Researcher: How can an antibody grip a surface where aromatic rings sit among acidic and basic side chains? That is the problem posed by this ubiquitin-like domain-containing protein from Micrococcales.

The target sequence is: MPDRHIDISLEFNGQQLDLRVPTAVTLLRLSELIGTVLAQRGIRMPPRWRLRLKDKALALGDYDVIDDFPVGDGDVFQVVSAAD

The starting antibody Fv is: VH: QVQLVESGGGVVRPGRSLRLSCAASGFTFSDYEMNWVRQAPGKGLEWVAYINKIGITKYYRDSVKGRFTISRDDSKNTLYLQMNSLRTEDTAVYYCARLKSGTTSSGGYLRAMDVWGLGTTVTVSS VL: DIVMTQSPLSLSVTPGEPASISCRSSQSVLSFLGINYLDWYLQKPGHSPQLLIYLASNRASGVPDRFSGSGSGTEYTLKISRVEAEDVGVYYCMQHLEMPFTFGQGTKLEIK

Here is the predicted structure of the unmutated complex.
């Protein structure tokens, strides 16, 4: 089972958090893992949120596996509100 | 006007191949994930295959894995389904559907198969 | 695979009366992001399916406000406040939280 990880920054409300995350997962699964880490740190999230890559033309969808895309060390994910 | 039109259906014997096409018009095809959904005569809807916007991520229902290949050609605004080793249980009307994701004009979140084609009929019989 | 179970499978309604269709999933289709990955489609006789409700409760463009969706997790409901003749057809729920996407069996709505 490949267990490749990358070092990313998570951007949320003008703050950054550096995370080491697996890449053999969908974007949706990655969001779940990140949400768990944020909850453990007591960070309050919007009711509905999504991840978006910052400063890249690449638009990942929920079902895309991170490993299949040019996403690597030093990339920044933004938490954006999906509320409505 | 937004439109999806399937073609390439027909009557074939088991073990043969068909290639379905889905021609898109009236929208920017490369902005959309795409699906094939089928419906056997008198039966309900059954999802078949998915392809992401850039043609990298693909998923198939288990019963067609290894036999069917979804692909897209954005220069031709066309989605394809190559169907090999056809079986009688593949007999159905095949629809293509675009998967819209993003925000609505009011700022709400949207993710759904919002436009469906007219369907093309595949009959596999001996 | 997530199994989607609709009830009733058939519904006969007097015009002007309400209708309610339920959809149950074998596991939650509510993401941890607070989004219900559950849509409703209508297939009118002789036509392709059309989107009615997306993500549990949002009406698609052009869908009359007599249609409403509700529910979360494993239980979802489509309601029609006042059934009209044009509402005849087969209604499907579908989950798209995870692959494979799965539909319910369909609920046939008829006018009595």

Modeller: It has to cover the rings while leaving the polar groups with partners or access to water. Every structure and outcome here comes from computation, with nothing measured in a laboratory. Numbering is sequential along each chain; binder residues carry VH or VL, and all others belong to the target.

Researcher: The first step is VH Y59V, in CDR-H2. What happens?

Modeller: It is predicted to be severely damaging. The tyrosine lies against target Y63 and hydrogen bonds to its backbone, whereas the valine variant cannot be placed reliably. Valine has neither ring nor hydroxyl, so it probably gives up both interactions. The starting design stays.

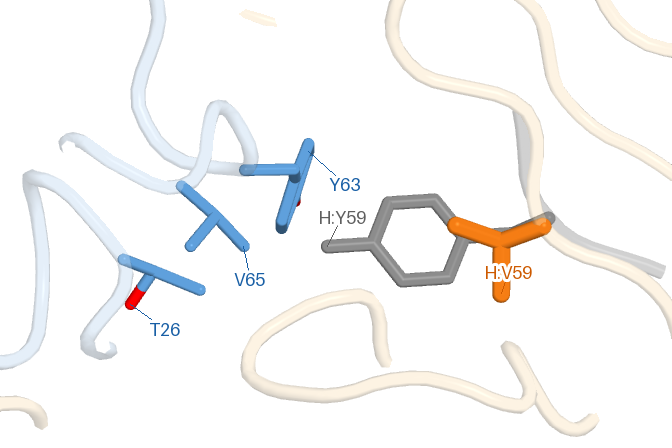
VH Y59V is shown with the old side chain in gray, the new one in orange, and target T26, Y63 and V65 in blue. Each close-up shows one of several predicted models, with close polar atoms joined by dashes; a bond that most other predictions lack is treated as absent in the text.

Researcher: What about VL I35D, in CDR-L1?

Modeller: That substitution is predicted to be damaging and is dropped. Isoleucine rests against target R48. Aspartate might seem a natural partner for arginine, but no dependable structure supports that pairing. The nonpolar contact may be what counts here.

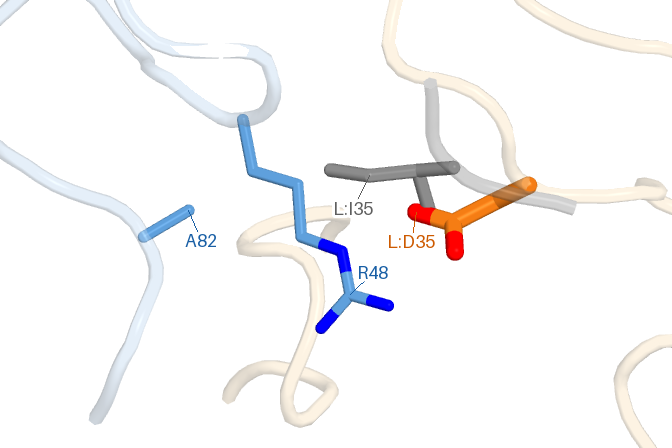
VL I35D is shown beside target R48 and A82.

Researcher: How does VH Y59M fare?

Modeller: It is predicted to be very damaging, so tyrosine stays. The variant's binding geometry is uncertain. Methionine is longer and more flexible than valine, but presumably cannot replace the ring against target Y63 or the hydrogen bond to its backbone.

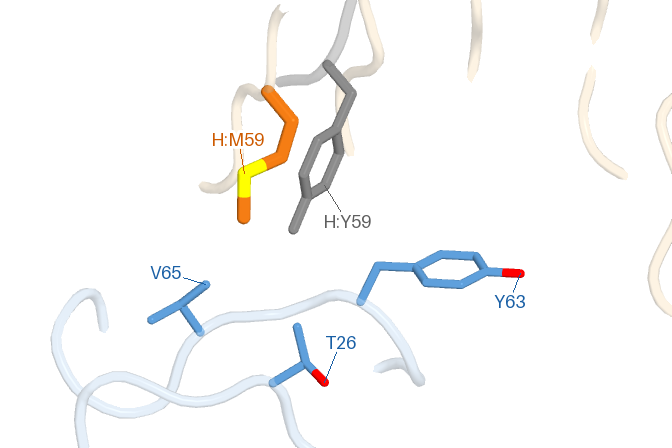
VH Y59M appears with target T26, Y63 and V65.

Researcher: And VH T57W, also in CDR-H2?

Modeller: The prediction is a damaging change, which is set aside. Threonine hydrogen bonds to target D64, and the tryptophan variant has no trustworthy placement. A bulky indole may not fit where a small hydroxyl meets the carboxylate.

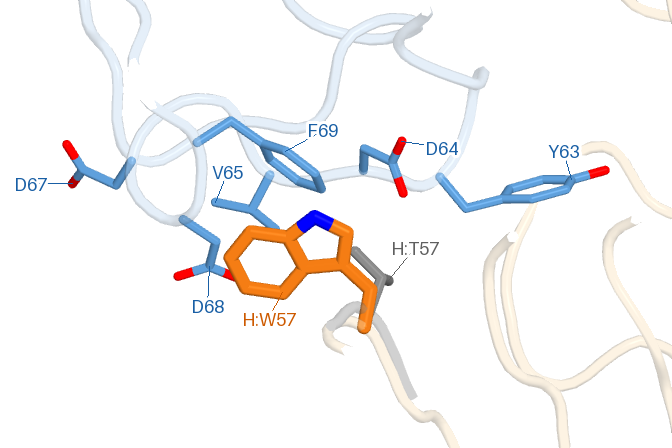
VH T57W is laid onto the earlier design's pose, near target Y63, D64, D68 and F69.

Researcher: What does VL G34E do in CDR-L1?

Modeller: It is predicted to be tolerated, with no real gain, and is not kept. The glycine backbone hydrogen bonds to target R48, while glutamate finds no lasting partner, and VL L33 loses its contact with S31. Those interactions appear dispensable.

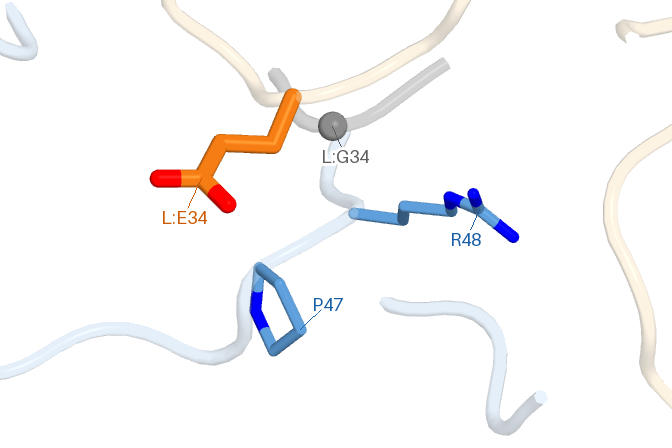
VL G34E is drawn with target P47 and R48.

Researcher: In CDR-H3, what comes of VH Y109M?

Modeller: Methionine is predicted to be tolerated, leaving the design about level. Tyrosine leans on target R50, while methionine only grazes R48 and D62. Also lost are the packing of VH R111 against Y63, that of VL L33 against S31, and the bond from VL G34 to R48. The contacts do not explain why this costs so little. Tyrosine is retained.

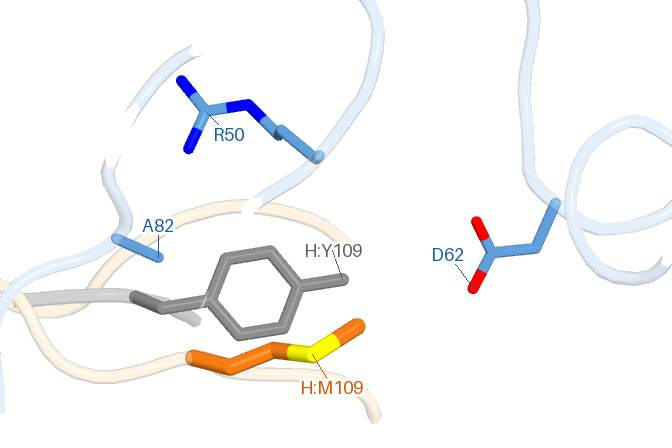
VH Y109M is shown with target R50, D62 and A82.

Researcher: What is the outcome for VH Y59H?

Modeller: It is predicted to be damaging, though less so than valine or methionine, and is discarded. Its contacts cannot be assigned with confidence. Histidine's polar ring might partly imitate tyrosine against target Y63, while lacking the reach for the same backbone bond.

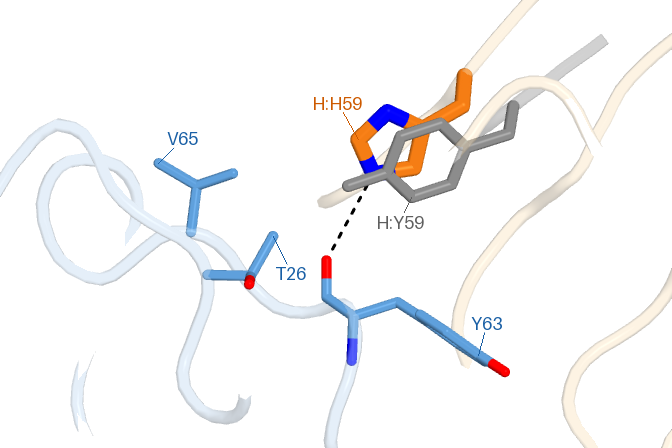
VH Y59H is pictured near target T26, Y63 and V65.

Researcher: And for VH T57M?

Modeller: This step is predicted to be damaging, so threonine remains. No reliable arrangement emerges, but methionine has no hydroxyl to offer target D64. Together with tryptophan, it suggests that a small hydrogen bond donor suits this position.

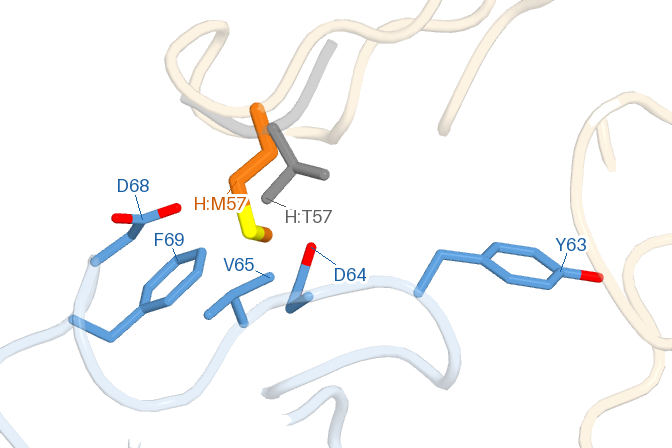
VH T57M is overlaid on the earlier design's pose, with target Y63, D64, D68 and F69.

Researcher: How about VH Y50L, in CDR-H2?

Modeller: Leucine there is predicted to be strongly damaging and is not adopted. VH Y50 is among the side chains surrounding target Y63, and without it the modelled complex is ill defined. A broad aromatic face probably provides something that a branched aliphatic group cannot.

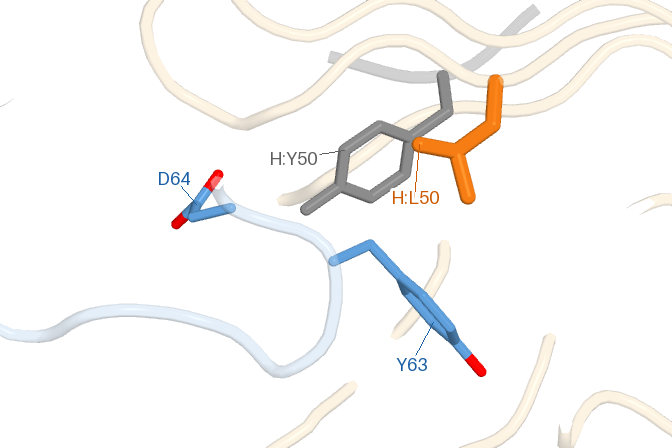
VH Y50L appears beside target Y63 and D64.

Researcher: What follows from VH G108N, in CDR-H3?

Modeller: It is predicted to be tolerated, essentially neutral. Glycine only brushes target D84, and asparagine makes no persistent contact, although VL Y37 gains packing against L28. The added side chain seems to offer little, so the start is still the best design so far.

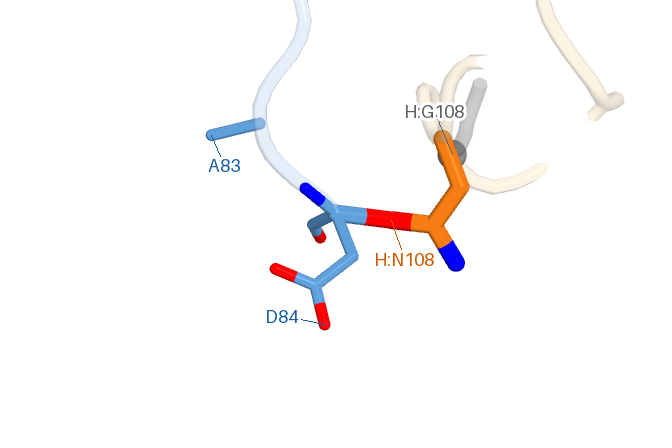
VH G108N is drawn near target A83 and D84.

Researcher: What about VL L33Q, in CDR-L1?

Modeller: It is predicted to be advantageous and becomes part of the best design so far. Glutamine preserves leucine's packing against target S31 and W49, adding a hydrogen bond to S31 and another between its own backbone and that of W49. VL I35 gains contact with R50 and VL Y37 packs against D62, while VL G34 loses its bond to R48. Glutamine plausibly suits this spot because its methylene groups can pack while its amide meets a polar residue on the helix.

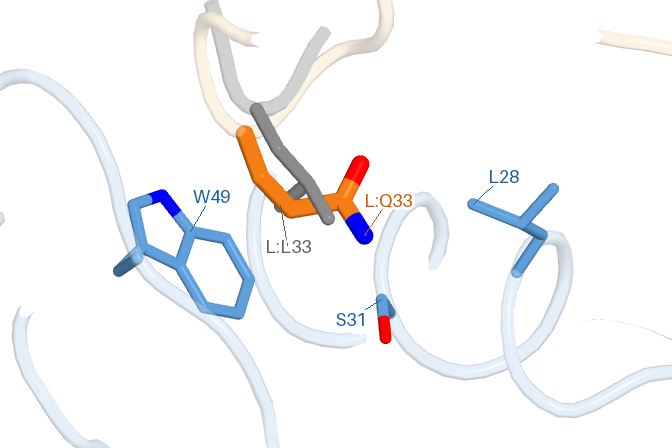
VL L33Q is shown with target L28, S31 and W49.

Researcher: On that background, how does VH Y59I do?

Modeller: The substitution is predicted to be damaging and is left behind. Isoleucine merely skims target T26 and Y63, without tyrosine's hydrogen bond. VH T57 switches its bond from D64 to D68, VH G108 loses a backbone bond with A83, and VH Y109 comes off R50. New contacts from VH L99 to Y63 and from VL F32 to E32 apparently do not compensate.

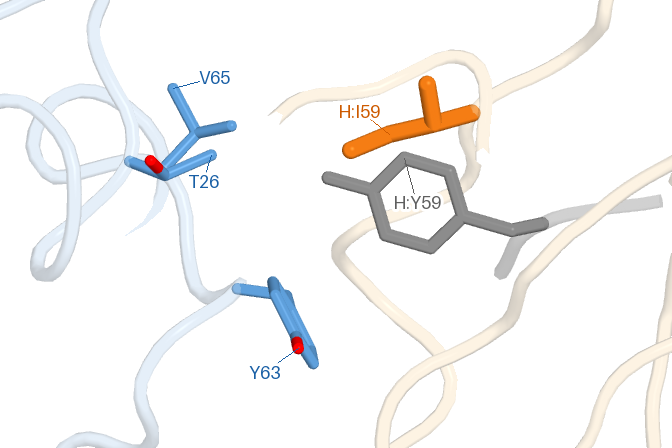
VH Y59I is displayed with target T26, Y63 and V65.

Researcher: And VL Y37D, in CDR-L1?

Modeller: Aspartate is predicted to be tolerated, making little difference, and is not carried forward. Tyrosine touches target L28 and D62 and hydrogen bonds to the latter; aspartate holds no stable contact. VH G108 also loses A83, and VH Y109 loses R50 and D62. Gains may offset this: VH T57 packs against D64, VL F32 meets W49, and VL Q33 adds a bond to the W49 backbone.

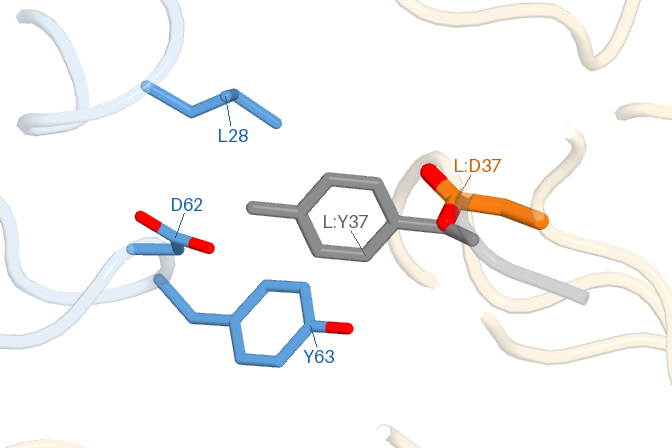
VL Y37D appears with target L28, D62 and Y63.

Researcher: What happens with VH I54Y, in CDR-H2?

Modeller: It is predicted to be highly advantageous, and joins VL L33Q in the best design so far. Isoleucine sits against target F69, whereas tyrosine lies on L58 and hydrogen bonds to the backbone of A59. VH T57 also gains packing against D64. The likely benefit is that a longer side chain can reach this stretch of loop, pairing a nonpolar ring with a polar tip.

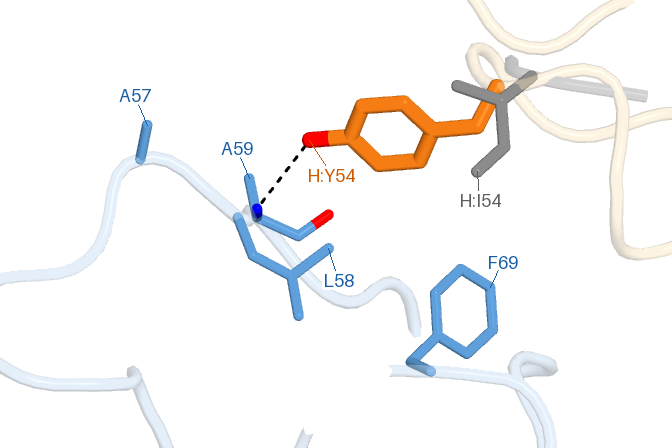
VH I54Y is shown among target A57, L58, A59 and F69.

Researcher: In CDR-L3, how does VL F101Y compare?

Modeller: It is predicted to be damaging, so phenylalanine stays. Either ring contacts target Y63, but with tyrosine, VL H96 loses a hydrogen bond to that residue. The extra hydroxyl may be hard to accommodate in such close quarters.

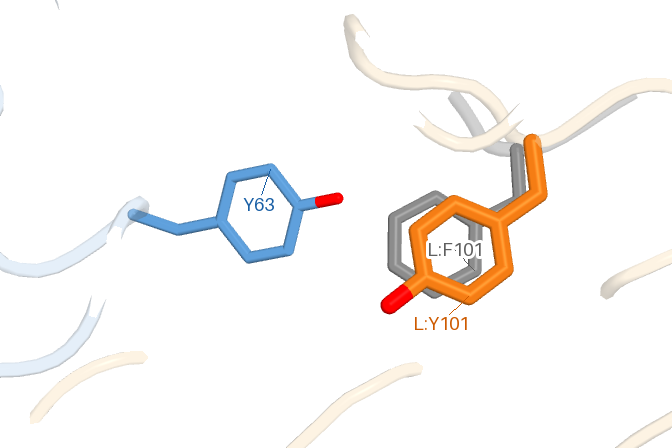
VL F101Y is drawn beside target Y63.

Researcher: What about VH I56G, in CDR-H2?

Modeller: Glycine is predicted to be severely damaging and is rejected. Isoleucine covers target F69, while glycine makes no sustained contact, and VH T57 stops packing against D64. Removing the side chain probably uncovers a hydrophobic patch and may loosen the binder's loop.

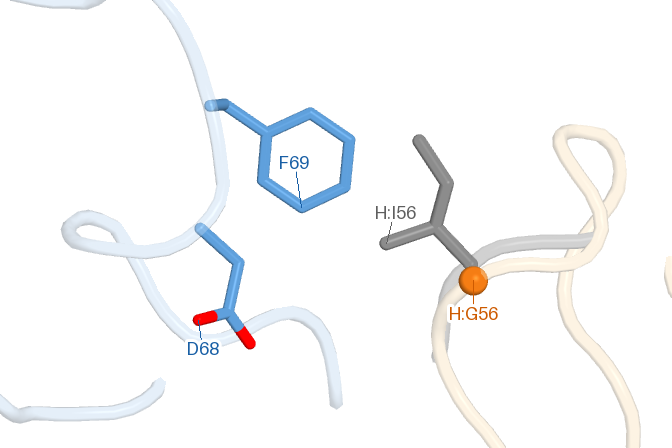
VH I56G is pictured with target D68 and F69.

Researcher: And VL F101I?

Modeller: That is predicted to be tolerated, with no clear change, and is not taken up. Isoleucine has only a glancing contact with target Y63, where phenylalanine packed, but VH T57 now rests against that residue. VL H96 loses the same hydrogen bond as with VL F101Y, so that loss alone is unlikely to explain the tyrosine result.

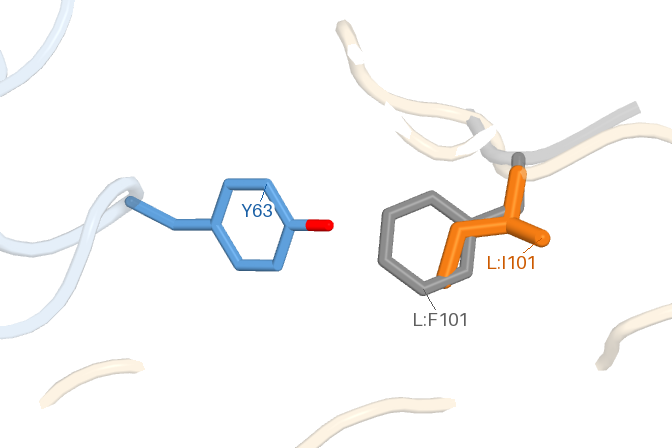
VL F101I appears next to target Y63.

Researcher: Which design is best overall?

Modeller: The one carrying VL L33Q and VH I54Y, which is predicted to be far better than the start and has a confidently modelled interface.

Its sequence is: VH: QVQLVESGGGVVRPGRSLRLSCAASGFTFSDYEMNWVRQAPGKGLEWVAYINKYGITKYYRDSVKGRFTISRDDSKNTLYLQMNSLRTEDTAVYYCARLKSGTTSSGGYLRAMDVWGLGTTVTVSS VL: DIVMTQSPLSLSVTPGEPASISCRSSQSVLSFQGINYLDWYLQKPGHSPQLLIYLASNRASGVPDRFSGSGSGTEYTLKISRVEAEDVGVYYCMQHLEMPFTFGQGTKLEIK

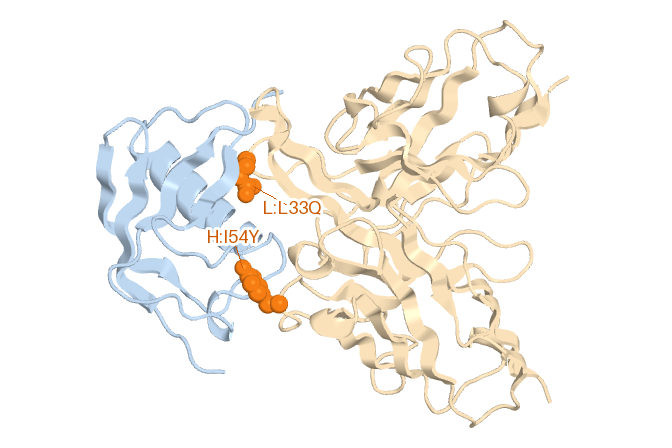
The whole final complex shows the target in pale blue and the binder in pale orange, with the VH I54Y and VL L33Q side chains as orange spheres.

Researcher: So what does this target want from a binder?

Modeller: The predictions favor enclosing target Y63, with tyrosines at VH 50 and VH 59, supported by VH R111, VL H96, VL M99 and a nonpolar residue at VL 101. The neighbouring acids have polar partners: VH R111 forms a salt bridge with D62, and VH N52 and the small VH T57 hydrogen bond to D64. Target F69 is best covered by a hydrophobic side chain at VH 56. The predicted gains come from residues that both pack and hydrogen bond, tyrosine at VH 54 for L58 and A59, and glutamine at VL 33 for S31 and W49.

The predictions argue against replacing either tyrosine at VH 50 or VH 59, putting a large hydrophobic group at VH 57, stripping the side chain from VH 56, placing aspartate at VL 35, or adding a hydroxyl to the ring at VL 101. VL 34, VL 37, VH 108 and VH 109 look more permissive, although that rests on a single substitution at each.